# Shaping a minibinder against a Sel1 repeat protein

The target is a Sel1 repeat family protein, or possibly one domain of it, from an alphaproteobacterium.

Target sequence: MADMSNGTADLQAQAEAGDAEAQFRYAQALQYGLGIPMDDDLSMQWYKASAKQGFERARFSLGEICKEGRIIPQDLMQAYVWYRTVADGGGELAAAGQEGCEEVLPYLTPEQVSQAKENATILQGRTT

The site takes in the target's N-terminal stretch, a nonpolar patch around Tyr32 and Leu34, and charged residues including Arg25, Arg57 and Arg70. A 64-residue minibinder meets it with its second and third helices and its tail.

Starting binder: MLEELKKLPKEEKRRVLKELHEIIETQVEILKEAGASPEDVKKFAKKQYQASFDFADSLFRRPF

Predicted starting complex, target first:
Amino acid sequence: MADMSNGTADLQAQAEAGDAEAQFRYAQALQYGLGIPMDDDLSMQWYKASAKQGFERARFSLGEICKEGRIIPQDLMQAYVWYRTVADGGGELAAAGQEGCEEVLPYLTPEQVSQAKENATILQGRTT
Amino acid sequence: MLEELKKLPKEEKRRVLKELHEIIETQVEILKEAGASPEDVKKFAKKQYQASFDFADSLFRRPF
């Protein structure tokens, strides 16, 4: 995210150009209605785009969103998937990701945990 | 204090963030009107907006 001299308009252009941090920040702006109207569906699309590129904060935010069920229905298995990618990613949020996994783990069956770990591995293999 | 702001209703949290972003927009326009270079405007805007988005996350996210 190199330029915000024109506010959210610059953010949108950078997000569309593929900048992972800009995609993350634009998703935040859409989620909170900051300089643009709120749009939960579009926010989720941009969070996912950023997370698919491996942006750690986007992956962590998706874990939080899935766990809390505020803008999408709660999905603790999917929350575990995102937290697992963060926990295994070796970045600054790895410990927070592991804590997220541990928080949702008691609500998952062993089969769900096994599937979520496999899904997290697939996501980690798809980074650019 | 951030802890007291976290206790606000969601609508009030959004209002606080909206007001913060309006202040940042105003400061950016003041710099442009004062003749600040495009590079200085970019540095200021980047720093302030990034801080405001991080603040928004703190305001809406639960503690770890």

All structures and outcomes here are computed, and none has been tested in the lab. Each design carries one binder edit and is compared with the current lead, initially this starting sequence.

## The tail and the central patch

Q: What does R62E do in the binder's tail?

A: Predicted binding is weaker. Binder Arg62 sits near the like-charged target Arg70, so glutamate looks attractive, yet the variant cannot be placed reliably. Target Glu68 is also nearby and may repel it.

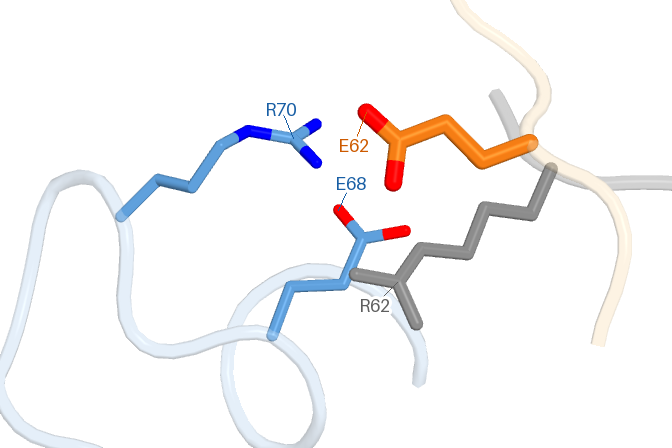
R62E overlaid on the earlier pose near target Glu68 and Arg70, with the old side chain gray, the new orange and target residues blue. Only one of the repeated predictions is pictured each time, with dashes for its possible hydrogen bonds; the text follows the consensus of the predictions, so the two can differ.

Q: How does F53Y fare in the third helix?

A: Predicted binding is about the same, so the current lead stays. Binder Phe53 nestles among target Met4, Leu11, Arg25, Gln28, Ala29 and Leu34. Tyrosine keeps all but Met4, although some other contacts with the target's N-terminal stretch lapse. The extra hydroxyl seems tolerated.

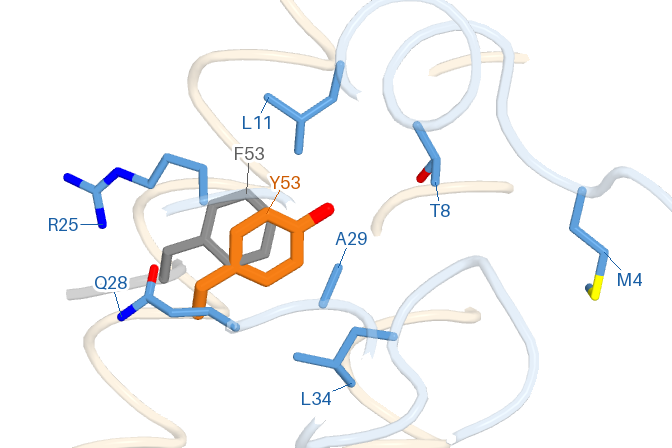
F53Y among target Met4, Leu11, Arg25, Gln28, Ala29 and Leu34.

Q: What about F53S?

A: This is a poorer predicted binder, with no dependable placement. Small, polar serine probably leaves the ring's largely nonpolar pocket unfilled.

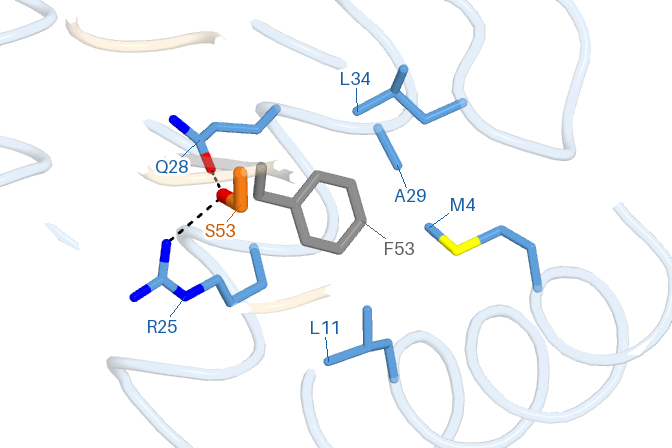
F53S with target Met4, Leu11 and Leu34 among its neighbours.

Q: What happens with F64H, at the binder's C-terminus?

A: Predicted binding weakens, and the pose becomes uncertain. Binder Phe64 has no consistent target contact at this stage, so the contacts do not explain the loss.

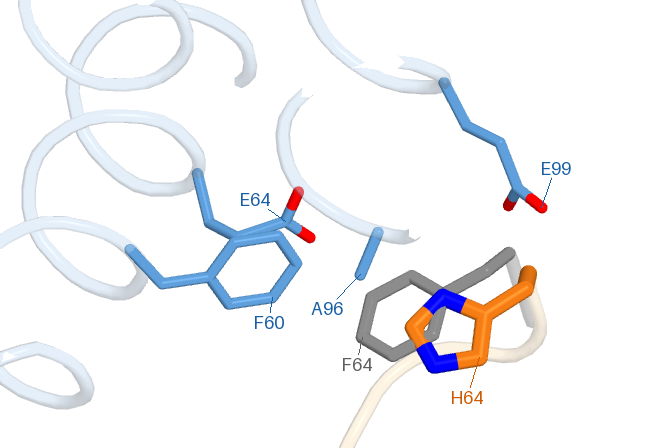
F64H with target Phe60, Glu64, Ala96 and Glu99.

Q: How does F53H compare?

A: It gives a poorer predicted binder with no trustworthy pose. Histidine is aromatic, but smaller and more polar than phenylalanine or tyrosine, and likely suits target Leu11 and Leu34 less well.

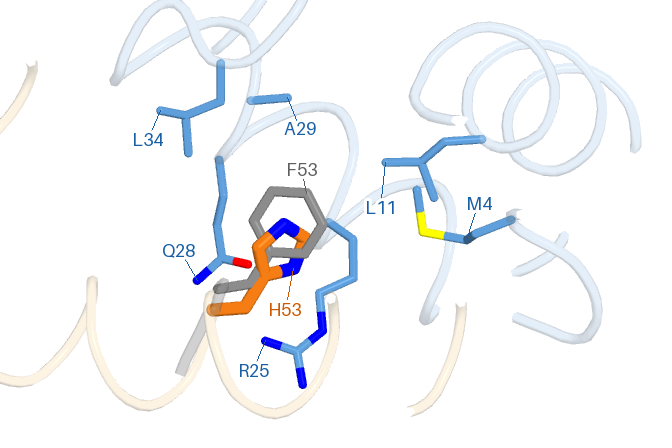
F53H overlaid on the earlier pose, with target Met4, Leu11 and Leu34 nearby.

## The second helix and the N-terminal stretch

Q: What does K10H do in the second helix?

A: Predicted binding is essentially unchanged, and the edit is not kept. Binder Lys10 lies near target Arg70, while histidine makes no lasting target contact. Elsewhere, binder Arg61 gains contact with target Phe60. The like-charge pairing apparently costs little.

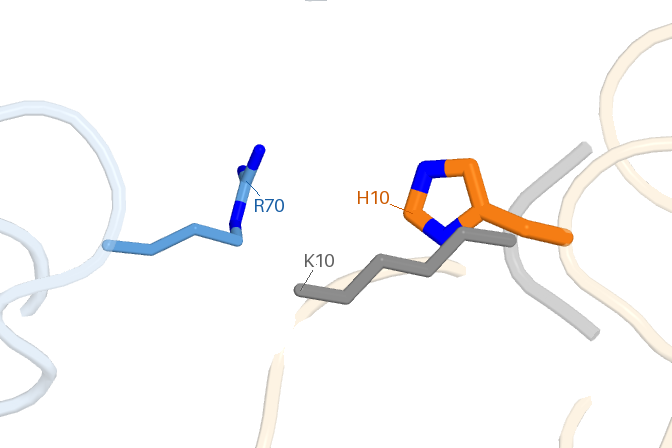
K10H near target Arg70.

Q: And K32I, further along that helix?

A: The result is weaker predicted binding. Binder Lys32 hydrogen-bonds to target Asn6 and the backbone of Ser5. Isoleucine's side chain can do neither, which may be why no reliable pose emerges.

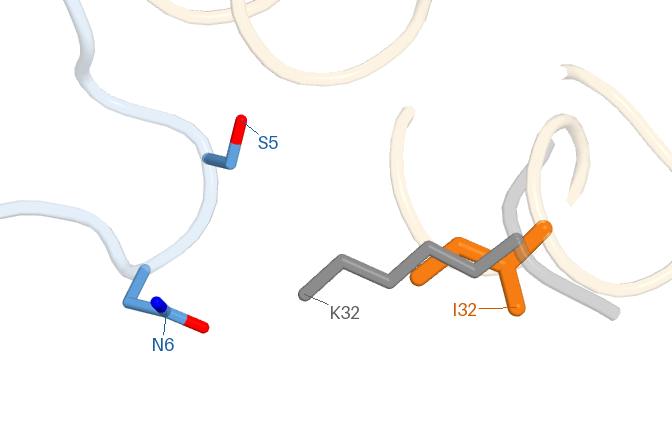
K32I overlaid on the earlier pose beside target Ser5 and Asn6.

Q: How does L17F fare, midway along the same helix?

A: It makes a poorer predicted binder. Binder Leu17 rests against target Leu34, and with phenylalanine the docking is uncertain. Both are hydrophobic, so the ring's bulk or shape may be the problem.

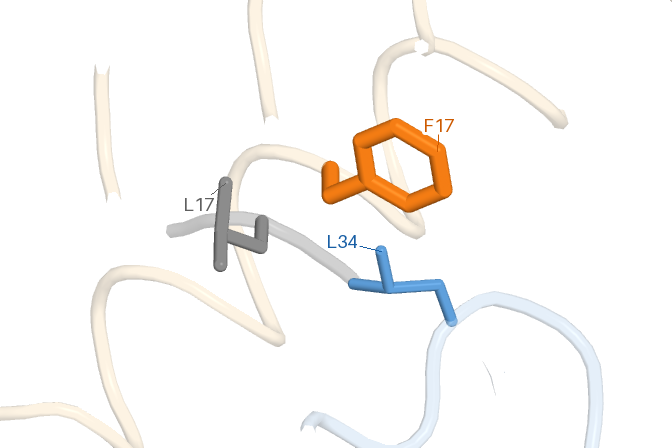
L17F beside target Leu34.

## Along the third helix

Q: What follows from Y49E?

A: Predicted binding is weaker, with no settled pose. Binder Tyr49 lies across target Met4 and Gly7. Glutamate replaces that broad ring with a charge that nonpolar surroundings probably accommodate badly.

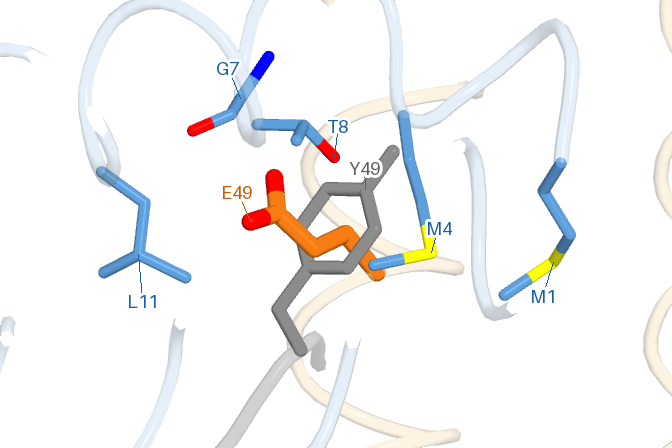
Y49E with target Met1, Met4, Gly7, Thr8 and Leu11.

Q: What does Q50N do next door?

A: Predicted binding is stronger, and this becomes the current lead. Binder Gln50 hydrogen-bonds to target Glu21, whereas the shorter asparagine hydrogen-bonds to and leans against target Arg25. Binder Lys46 now forms a salt bridge with Glu21, and binder Phe53 reaches target Thr8, though binder Ala45 loses target Met4. The shorter amide seems to allow a better pairing of polar partners.

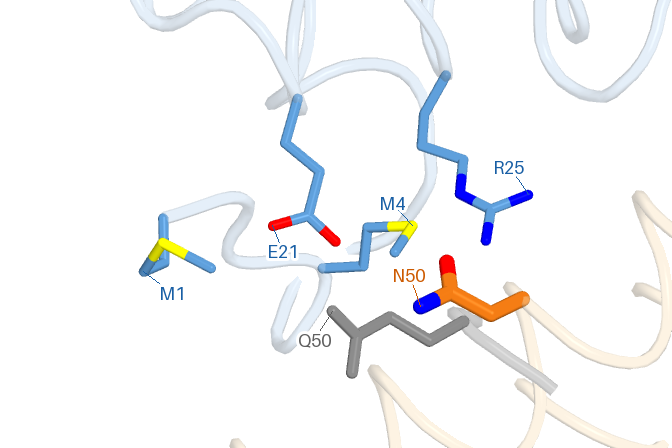
Q50N with target Met1, Met4, Glu21 and Arg25.

Q: How does A56G turn out?

A: It is a better predicted binder and takes over as the current lead. Binder Ala56 presses against target Tyr32, which glycine only grazes. However, binder Leu17 now meets Tyr32, and binder His21 gains target Thr8 and a hydrogen bond to the Gly35 backbone. Glycine usually destabilizes helices, but removing the methyl may let the surfaces settle closer.

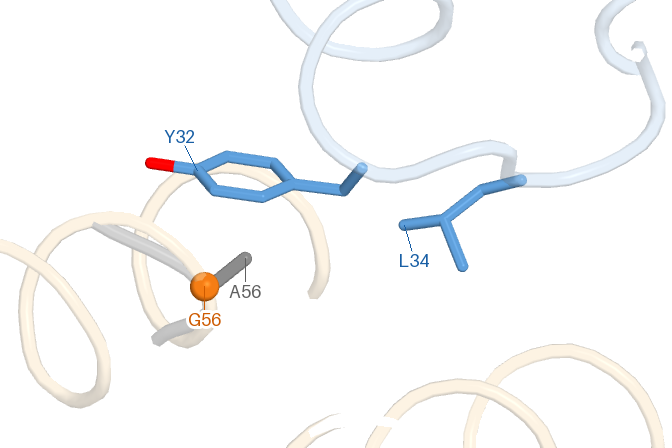
A56G beside target Tyr32 and Leu34.

Q: What about G56W at the same spot?

A: Predicted binding is far weaker, and the binder has no convincing placement. Where glycine does better than alanine, tryptophan probably collides with target Tyr32.

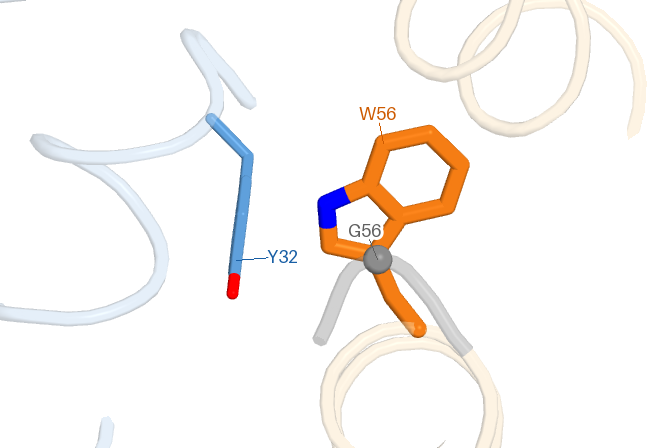
G56W beside target Tyr32.

## Around the target's Thr8 and Glu68

Q: What does H21Y do in the second helix?

A: Predicted binding strengthens, and the edit joins the current lead. Binder His21 touches target Thr8, Leu34 and Gly35, hydrogen-bonding to the Gly35 backbone. Tyrosine stays against Leu34 and Gly35 but hydrogen-bonds instead to Thr8, both side chain and backbone. Its longer reach seems to outweigh losses elsewhere, including binder Lys32's bond to target Asn6.

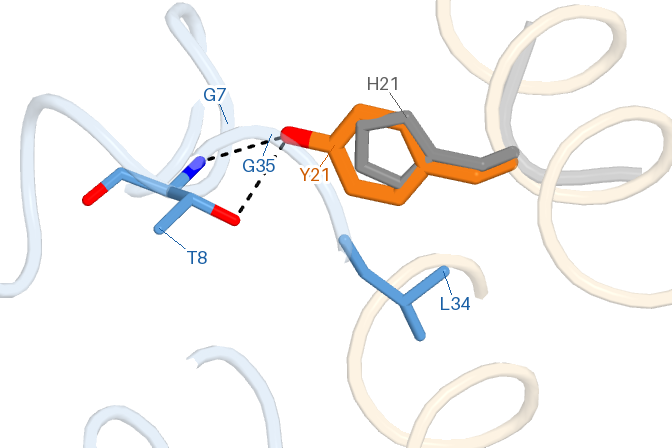
H21Y with target Gly7, Thr8, Leu34 and Gly35.

Q: How does R62K fare in the tail?

A: This is a better predicted binder, and the new current lead. By now binder Arg62 hydrogen-bonds through its backbone to target Glu68 and lies against the like-charged Arg70. Lysine bonds to the Glu68 backbone and touches both residues. Binder Arg61 gains a salt bridge with target Glu64, while binder Phe60 loses a backbone bond to Arg70. Given the glutamate result, a slimmer positive side chain may suit this spot.

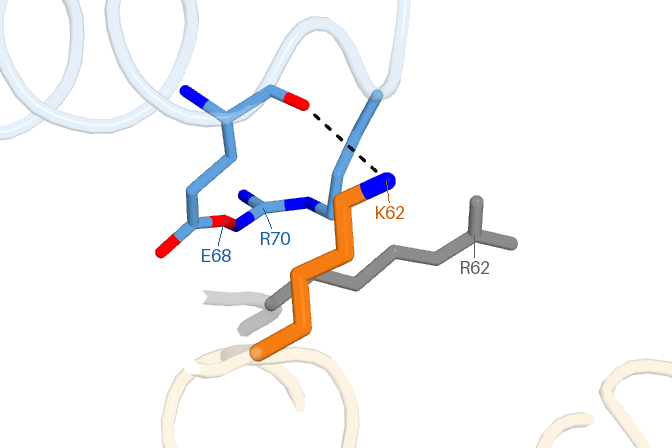
R62K beside target Glu68 and Arg70.

## The target's arginines and the neighbouring pocket

Q: What happens with D54K in the third helix?

A: Predicted binding is much weaker. Binder Asp54 forms salt bridges with target Arg25 and Arg57 and hydrogen-bonds to Gln28. Lysine presumably turns attraction into repulsion, and no reliable pose remains.

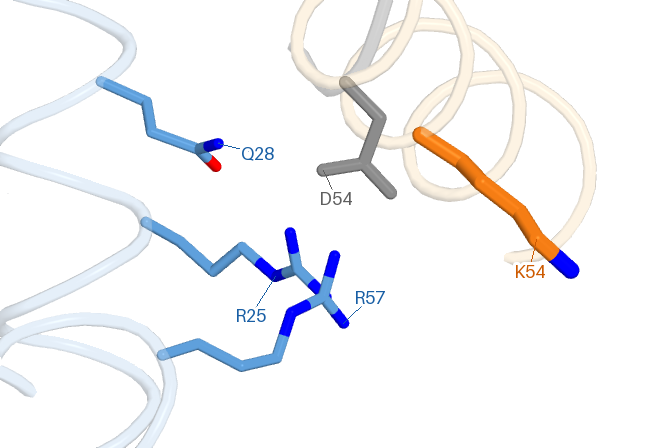
D54K with target Arg25, Gln28 and Arg57.

Q: How does F53L compare with the current lead?

A: It is a far poorer predicted binder. Leucine retains target Arg25, Gln28, Ala29 and Leu34 but misses Met4 and Leu11. The binder shifts, and despite new contacts with target Asp3 and Met4, binder Tyr21 loses its hydrogen bonds to Thr8. Hydrophobicity alone seems insufficient without a large ring's reach.

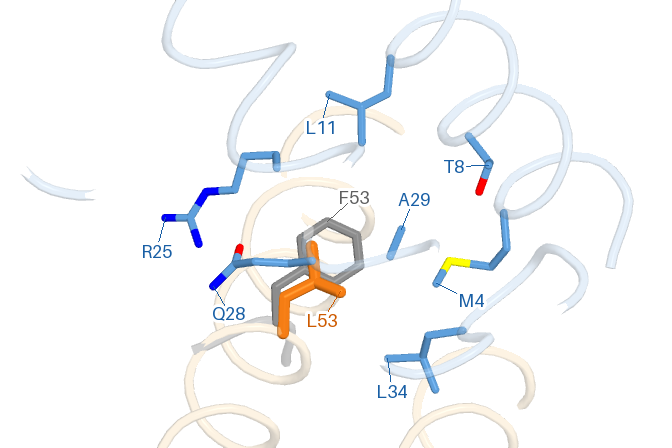
F53L among target Met4, Thr8, Leu11, Arg25, Gln28, Ala29 and Leu34.

## What this target wants

The best design carries Q50N, A56G, H21Y and R62K. It is a far better predicted binder than the start, with a confidently modelled interface.

Final binder: MLEELKKLPKEEKRRVLKELYEIIETQVEILKEAGASPEDVKKFAKKQYNASFDFGDSLFRKPF

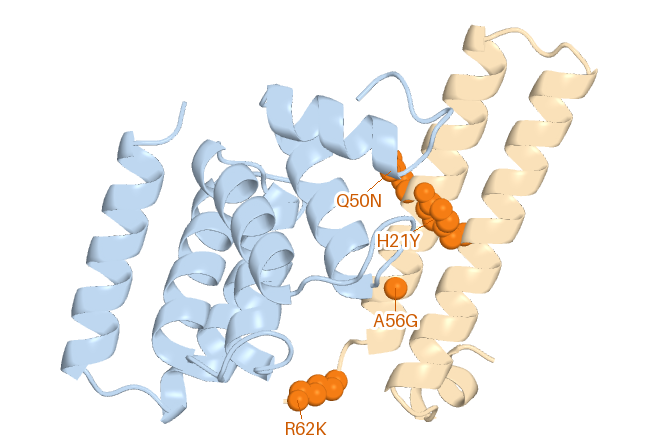
The final complex, with the target pale blue, the binder pale orange and side chains that differ from the start as orange spheres.

The predictions favor a large aromatic ring at binder position 53, phenylalanine or tyrosine, with Tyr49 covering target Met4. Beside them, binder Asn50, Asp54 and the untested Asp57 offer an amide and negative charges to the patch around target Arg25 and Arg57. Glycine at binder position 56 leaves room for target Tyr32, which binder Leu17 also meets.

Toward the edges, the predictions favor hydrogen bonds from binder Tyr21 and Lys32 to the target's N-terminal stretch. The tail does best with Lys62 and with Phe64, which in the final model rests against target Lys67, Leu76, Glu103 and Tyr107.

They argue against smaller side chains at binder position 53, added bulk at 17 or 56, glutamate at 49, isoleucine at 32, histidine at 64, and charge reversal at 54 or 62.